# Refining an antibody against a PadR domain

A proline flanked by glycine and alanine marks one loop of the target, a PadR transcription regulator N-terminal domain from unclassified Chloroflexota. The starting antibody Fv surrounds this proline with its heavy chain (HC) and light chain (LC). All structures and binding effects here are computed, and none was measured.

Target sequence: MEPFVMVLLAGGATHGYAIVGELAQLGITNGAVDVGQVYRTLRDLEEAGLVRSSWTTGTGPARRDYELTDGGHAALDEWGAVMKERARLVAEFEARYLEVVAVRRRQAT

Starting antibody: VH: EVQLVESGGGLVQPGGSLRLSCAASGFTLSDYEMHWVRQAPGKGLEWVASIILRRGLTSYADSVKGRFTISADTSKNTAYLQMNSLRAEDTAVYYCARDLQEVTEDTGGMGDFLYWGQGTLVTVSS VL: DIQMTQSPSSLSASVGDRVTITCRASQSIGSNLAWYQQKPGKAPKLLIYSGSNLQSGVPSRFSGSRSGTDFTLTISSLQPEDFATYYCQQPFKGLTFGQGTKVEIK

Numbering runs sequentially along each chain. Each variant is made from, and compared with, the best design so far.

## 1. HC position 108

Changing HC glycine 108 to aspartate, in CDR-H3, is predicted to be helpful. Glycine only grazes target Tyr17 and Trp55, whereas aspartate rests against target Tyr39 and forms a salt bridge with target Arg64. HC Asp106 loses its own bridge to that arginine, so position 108 may simply be the better place for the charge. The replacement stays.

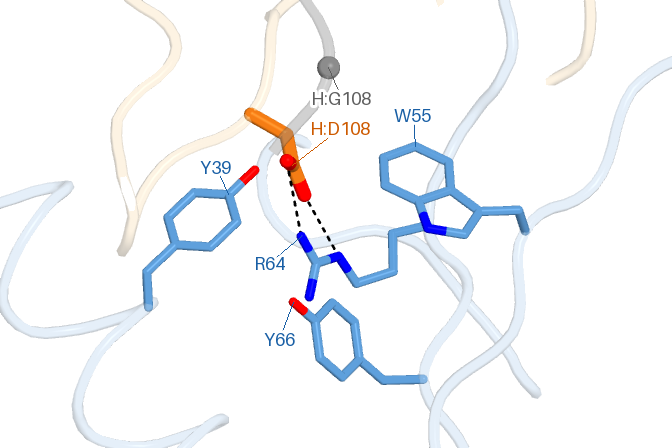
HC glycine 108 to aspartate near target Tyr39 and Arg64, with the old residue gray, the new one orange and target residues blue. Dashes in these pictures mark polar contacts in a single prediction; a bond that most other predictions lack is treated as absent in the text.

## 2. HC 52 and 58, LC 94

HC isoleucine 52 to valine, HC threonine 58 to alanine and LC glycine 94 to leucine are together predicted to be very harmful. Beforehand, HC Ile52 brushes target Trp55 and Ala62, HC Thr58 has no consistent contact, and LC Gly94 skirts target Thr59 and Gly60. The variant cannot be placed reliably on the target, so contacts offer no explanation. It is discarded.

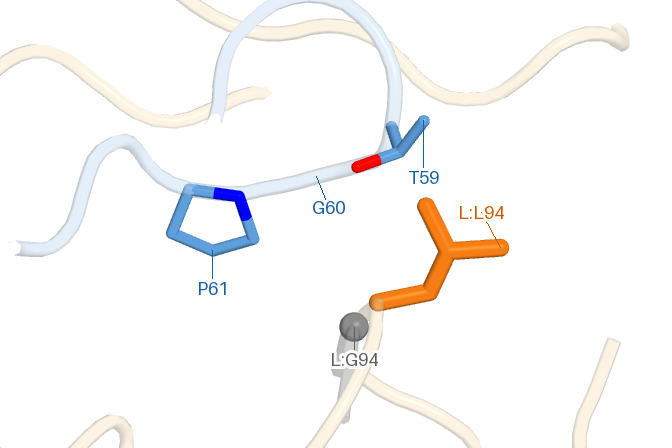
LC glycine 94 to leucine, with target Thr59, Gly60 and Pro61.

## 3. LC position 30

LC glycine 30 to phenylalanine, in CDR-L1, should be helpful, according to the prediction. Glycine scarcely reaches target Glu22, while the ring lies against target Gly12, Ala13 and Glu22. Small residues leave backbone exposed, which a flat ring probably covers well. This becomes the best design so far.

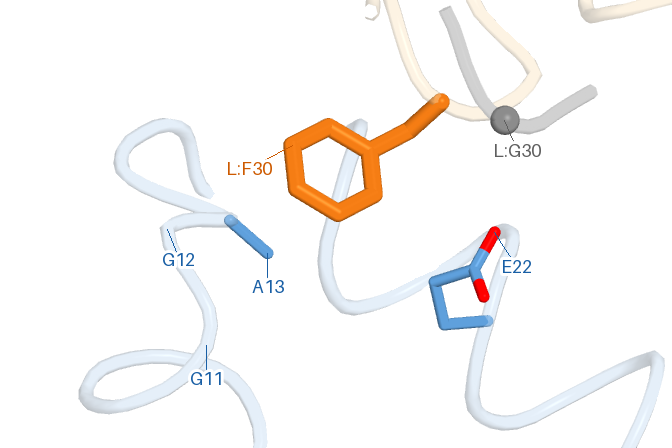
LC glycine 30 to phenylalanine, with target Gly12, Ala13 and Glu22.

## 4. HC 107 and 109, LC 92

Combining HC threonine 107 to isoleucine, HC glycine 109 to proline and LC phenylalanine 92 to asparagine is predicted to be harmless, with no gain. HC Ile107 extends threonine's contact with target Tyr39 to Val35 and Gly36, while HC Pro109 only grazes target Arg63. LC Asn92 hydrogen-bonds to target His15 but gives up the ring's packing against target His15 and Ala18. Gains and losses may cancel. The variant is not kept.

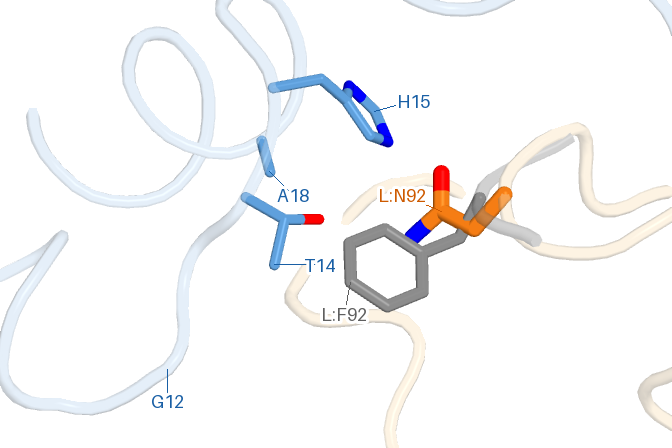
LC phenylalanine 92 to asparagine, with target His15 and Ala18.

## 5. LC position 32

For LC asparagine 32 to valine, the predicted effect is neutral. Valine keeps the contact with target Ala18 and adds target Tyr17, to which HC Asp112 now hydrogen-bonds. These extra contacts bring no clear benefit, and the variant is set aside.

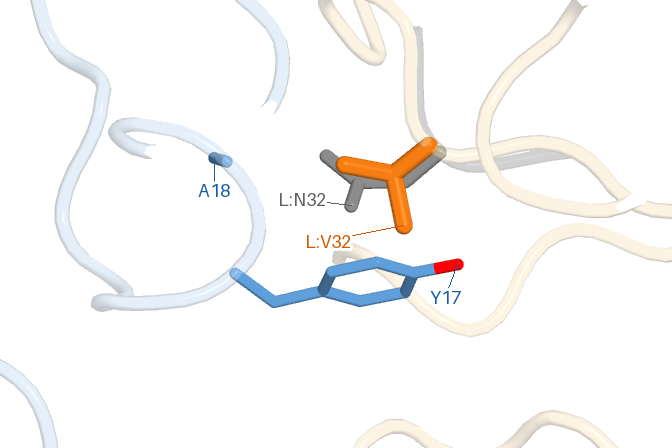
LC asparagine 32 to valine, with target Tyr17 and Ala18.

## 6. HC 107 and 109, LC 32

HC threonine 107 to isoleucine, HC glycine 109 to proline and LC asparagine 32 to valine are predicted to be helpful as a set. HC Ile107 adds target Val35 to its Tyr39 contact, and LC Val32 adds target Tyr17 to Ala18. HC Pro109 hardly touches the target but may stiffen CDR-H3.

Unlike variant 4, this one retains LC Phe92, whose loss may have masked a benefit. Alternatively, the replacements may need one another. All three are carried forward.

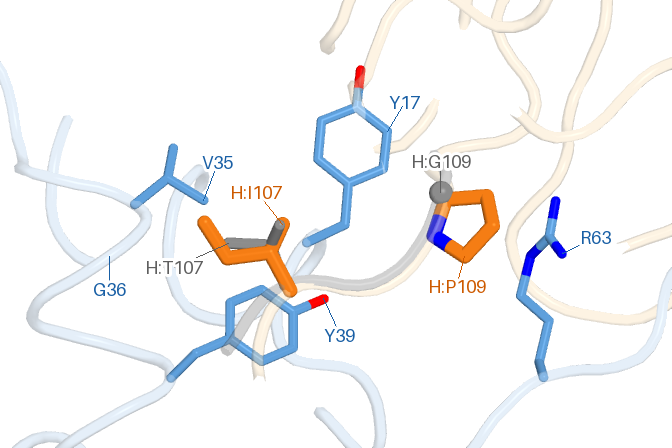
HC threonine 107 to isoleucine and glycine 109 to proline, with target Val35, Tyr39 and Arg63.

## 7. HC position 107

Trimming HC isoleucine 107 to valine is predicted to be harmless. Both branched, nonpolar side chains contact target Val35 and Tyr39, suggesting that the extra carbon matters little. With nothing gained, isoleucine remains.

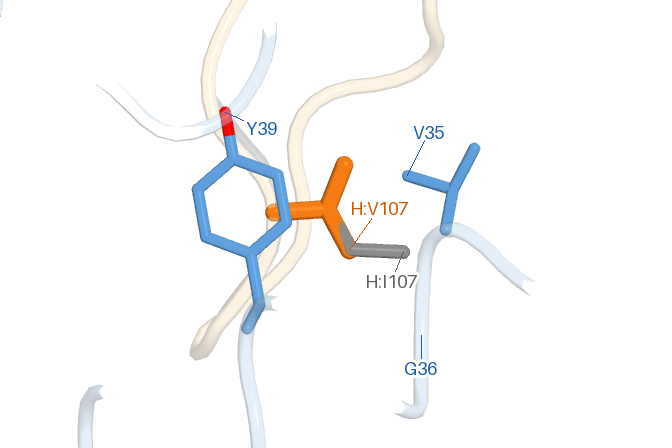
HC isoleucine 107 to valine, with target Val35 and Tyr39.

## 8. HC 55 and 57, LC 32

The prediction for HC arginine 55 to tryptophan, HC leucine 57 to threonine and LC valine 32 to isoleucine is a harmful one. Both CDR-H2 positions lose their packing against target Trp55, while LC Ile32 keeps valine's contacts. HC Glu33 also loses its salt bridge to target Arg63, and HC Trp47 and Ser50 come away from target Pro61. This wider disturbance may explain the setback, though no single replacement can be blamed. The set is dropped.

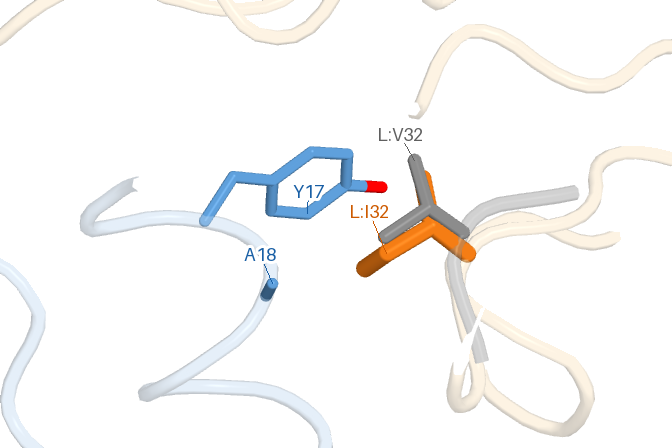
LC valine 32 to isoleucine, with target Tyr17 and Ala18.

## 9. HC 106, LC 49 and 94

Taken together, HC aspartate 106 to tryptophan, LC tyrosine 49 to leucine and LC glycine 94 to methionine are predicted to be harmful. Where the old residues make only glancing contact, HC Trp106 meets target Arg43 and LC Met94 meets target Thr59. LC Leu49 loses tyrosine's slight contact with target Tyr17. Elsewhere, HC Ile52 leaves target Trp55 and HC Ile107 leaves target Val35, so the added bulk may disturb the fit. None is retained.

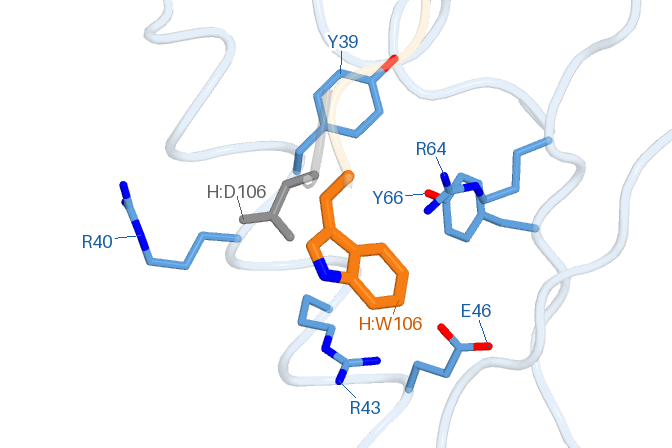
HC aspartate 106 to tryptophan, with target Arg40, Arg43 and Arg64.

## 10. HC position 105

Reversing a charge with HC glutamate 105 to arginine is predicted to be harmless. Glutamate barely reaches target Arg64, and arginine sits near the like charge of target Arg43. Solvent may soften the repulsion. Glutamate stays.

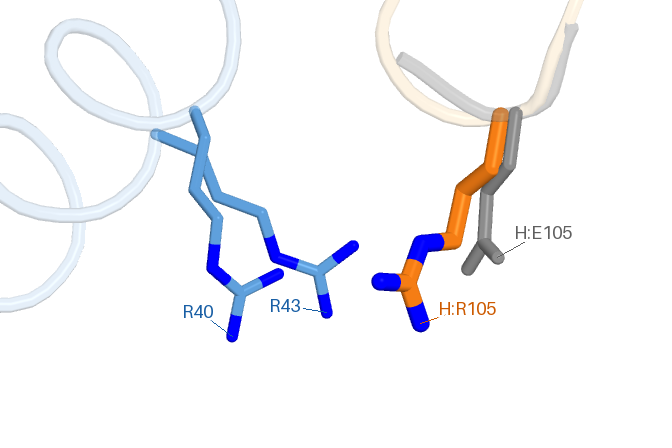
HC glutamate 105 to arginine, with target Arg40 and Arg43.

## 11. HC position 35

HC histidine 35 to phenylalanine makes no appreciable predicted difference. The new ring turns a light touch on target Pro61 into packing, while HC Ile52 trades target Trp55 for Ala62. The already surrounded proline may have little more to offer, and histidine is kept.

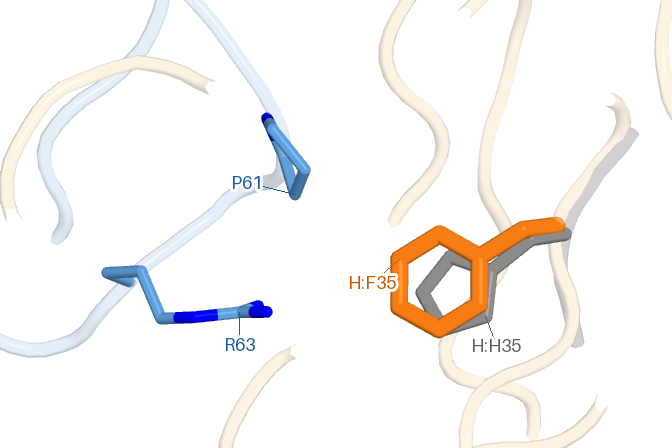
HC histidine 35 to phenylalanine, with target Pro61 and Arg63.

## 12. HC 101 and 107, LC 92

A variant with HC glutamine 101 to leucine, HC isoleucine 107 to leucine and LC phenylalanine 92 to tyrosine is predicted to be harmful. LC Tyr92 preserves the ring's contacts and adds a hydrogen bond to target Thr14. However, HC Leu107 loses target Val35, and HC Leu101 settles against target Tyr17 as HC Asp112 loses its hydrogen bond there. LC Ser31 also loses its bond to target Glu22. These losses plausibly outweigh the gains, and the variant is rejected.

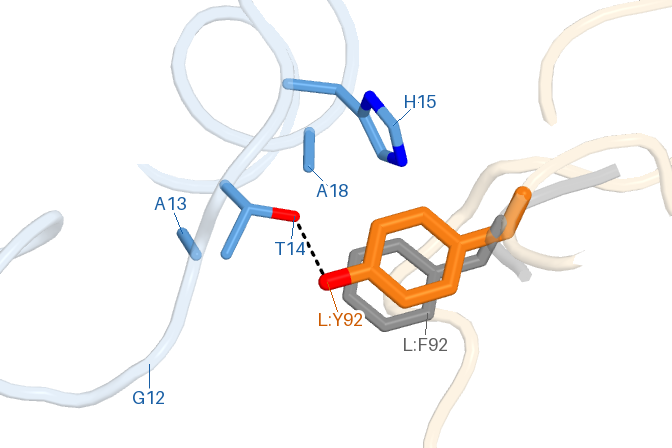
LC phenylalanine 92 to tyrosine, with target Thr14, His15 and Ala18.

## 13. HC position 55

Replacing HC arginine 55 with asparagine is predicted to be harmless. It removes a positive charge near target Arg64 but gives up most of the contact with target Trp55, perhaps an even trade. Arginine appears dispensable, but stays for lack of a gain.

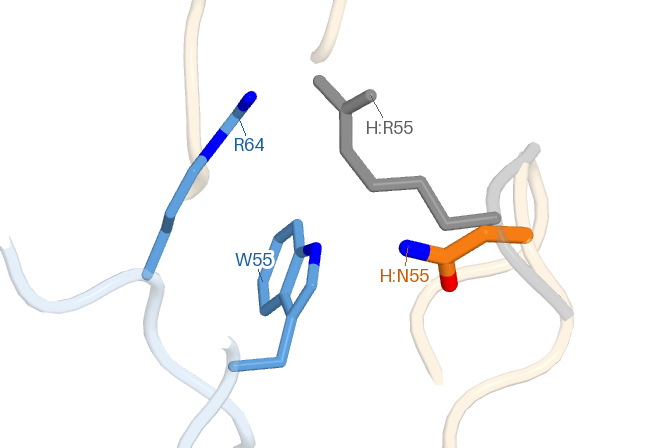
HC arginine 55 to asparagine, with target Trp55 and Arg64.

## 14. HC 50 and 99, LC 94

HC serine 50 to threonine, HC aspartate 99 to glutamate and LC glycine 94 to serine are jointly predicted to be severely harmful. HC Thr50 still contacts target Pro61, HC Glu99 loses a faint contact with target Arg63, and LC Ser94 presses against target Thr59. Contacts with target Trp55, Val35 and Tyr17 are lost elsewhere. Each replacement adds bulk, perhaps where there is little room. The set is discarded.

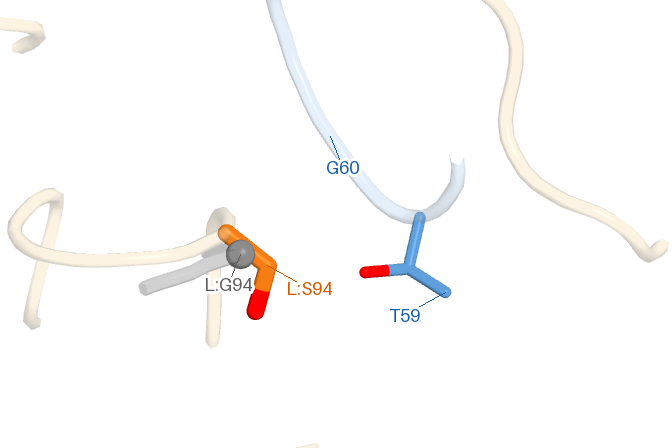
LC glycine 94 to serine, with target Thr59 and Gly60.

## 15. HC 105, LC 30 and 95

With HC glutamate 105 to arginine, LC phenylalanine 30 to leucine and LC leucine 95 to phenylalanine, the predicted effect is harmful. HC Arg105 again approaches target Arg43, but was tolerated alone, so suspicion falls on the LC. There, Leu30 keeps target Glu22 but uncovers Gly12 and Ala13, while Phe95 adds target Arg63 to its Pro61 contact. Lost coverage or crowding could be responsible. The variant is not adopted.

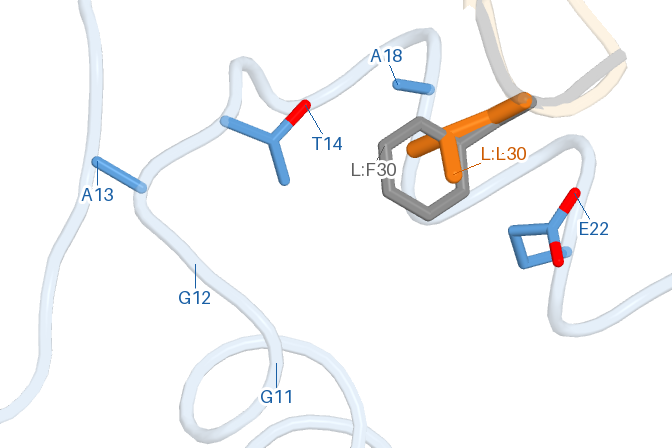
LC phenylalanine 30 to leucine, with target Gly12, Ala13 and Glu22.

## The resulting design

Variant 6 is the best overall, carrying HC Ile107, Asp108 and Pro109 with LC Phe30 and Val32. It is predicted to be far better than the start, with moderate confidence in its modelled interface.

Final antibody: VH: EVQLVESGGGLVQPGGSLRLSCAASGFTLSDYEMHWVRQAPGKGLEWVASIILRRGLTSYADSVKGRFTISADTSKNTAYLQMNSLRAEDTAVYYCARDLQEVTEDIDPMGDFLYWGQGTLVTVSS VL: DIQMTQSPSSLSASVGDRVTITCRASQSIFSVLAWYQQKPGKAPKLLIYSGSNLQSGVPSRFSGSRSGTDFTLTISSLQPEDFATYYCQQPFKGLTFGQGTKVEIK

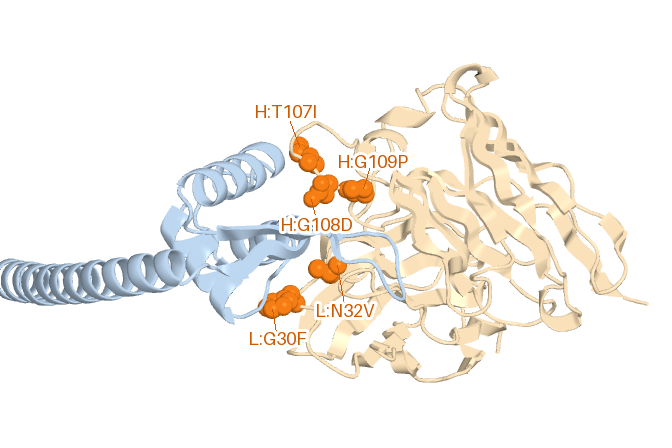
The final complex, with the target pale blue, the antibody pale orange and changed side chains as orange spheres.

## What this target wants

The predictions most directly favor an aspartate at HC 108, paired with target Arg64, and an aromatic ring at LC 30, covering target Gly12 and Ala13. As a group, they favor isoleucine or valine at HC 107 against target Val35 and Tyr39, proline at HC 109, and valine at LC 32 against target Tyr17 and Ala18.

They also suggest preserving LC Phe92 beside target His15, the salt bridge from HC Glu33 to target Arg63, the hydrogen bond from HC Asp112 to target Tyr17, and CDR-H2 packing on target Trp55. HC 35, 55 and 105 tolerate the single replacements tried.

Avoid crowding the target's Thr59–Pro61 loop, which HC Trp47, Ser50 and Ser59 and LC Leu95 already enclose. Every variant that enlarges LC Gly94 is predicted to be harmful, although that position is never changed alone.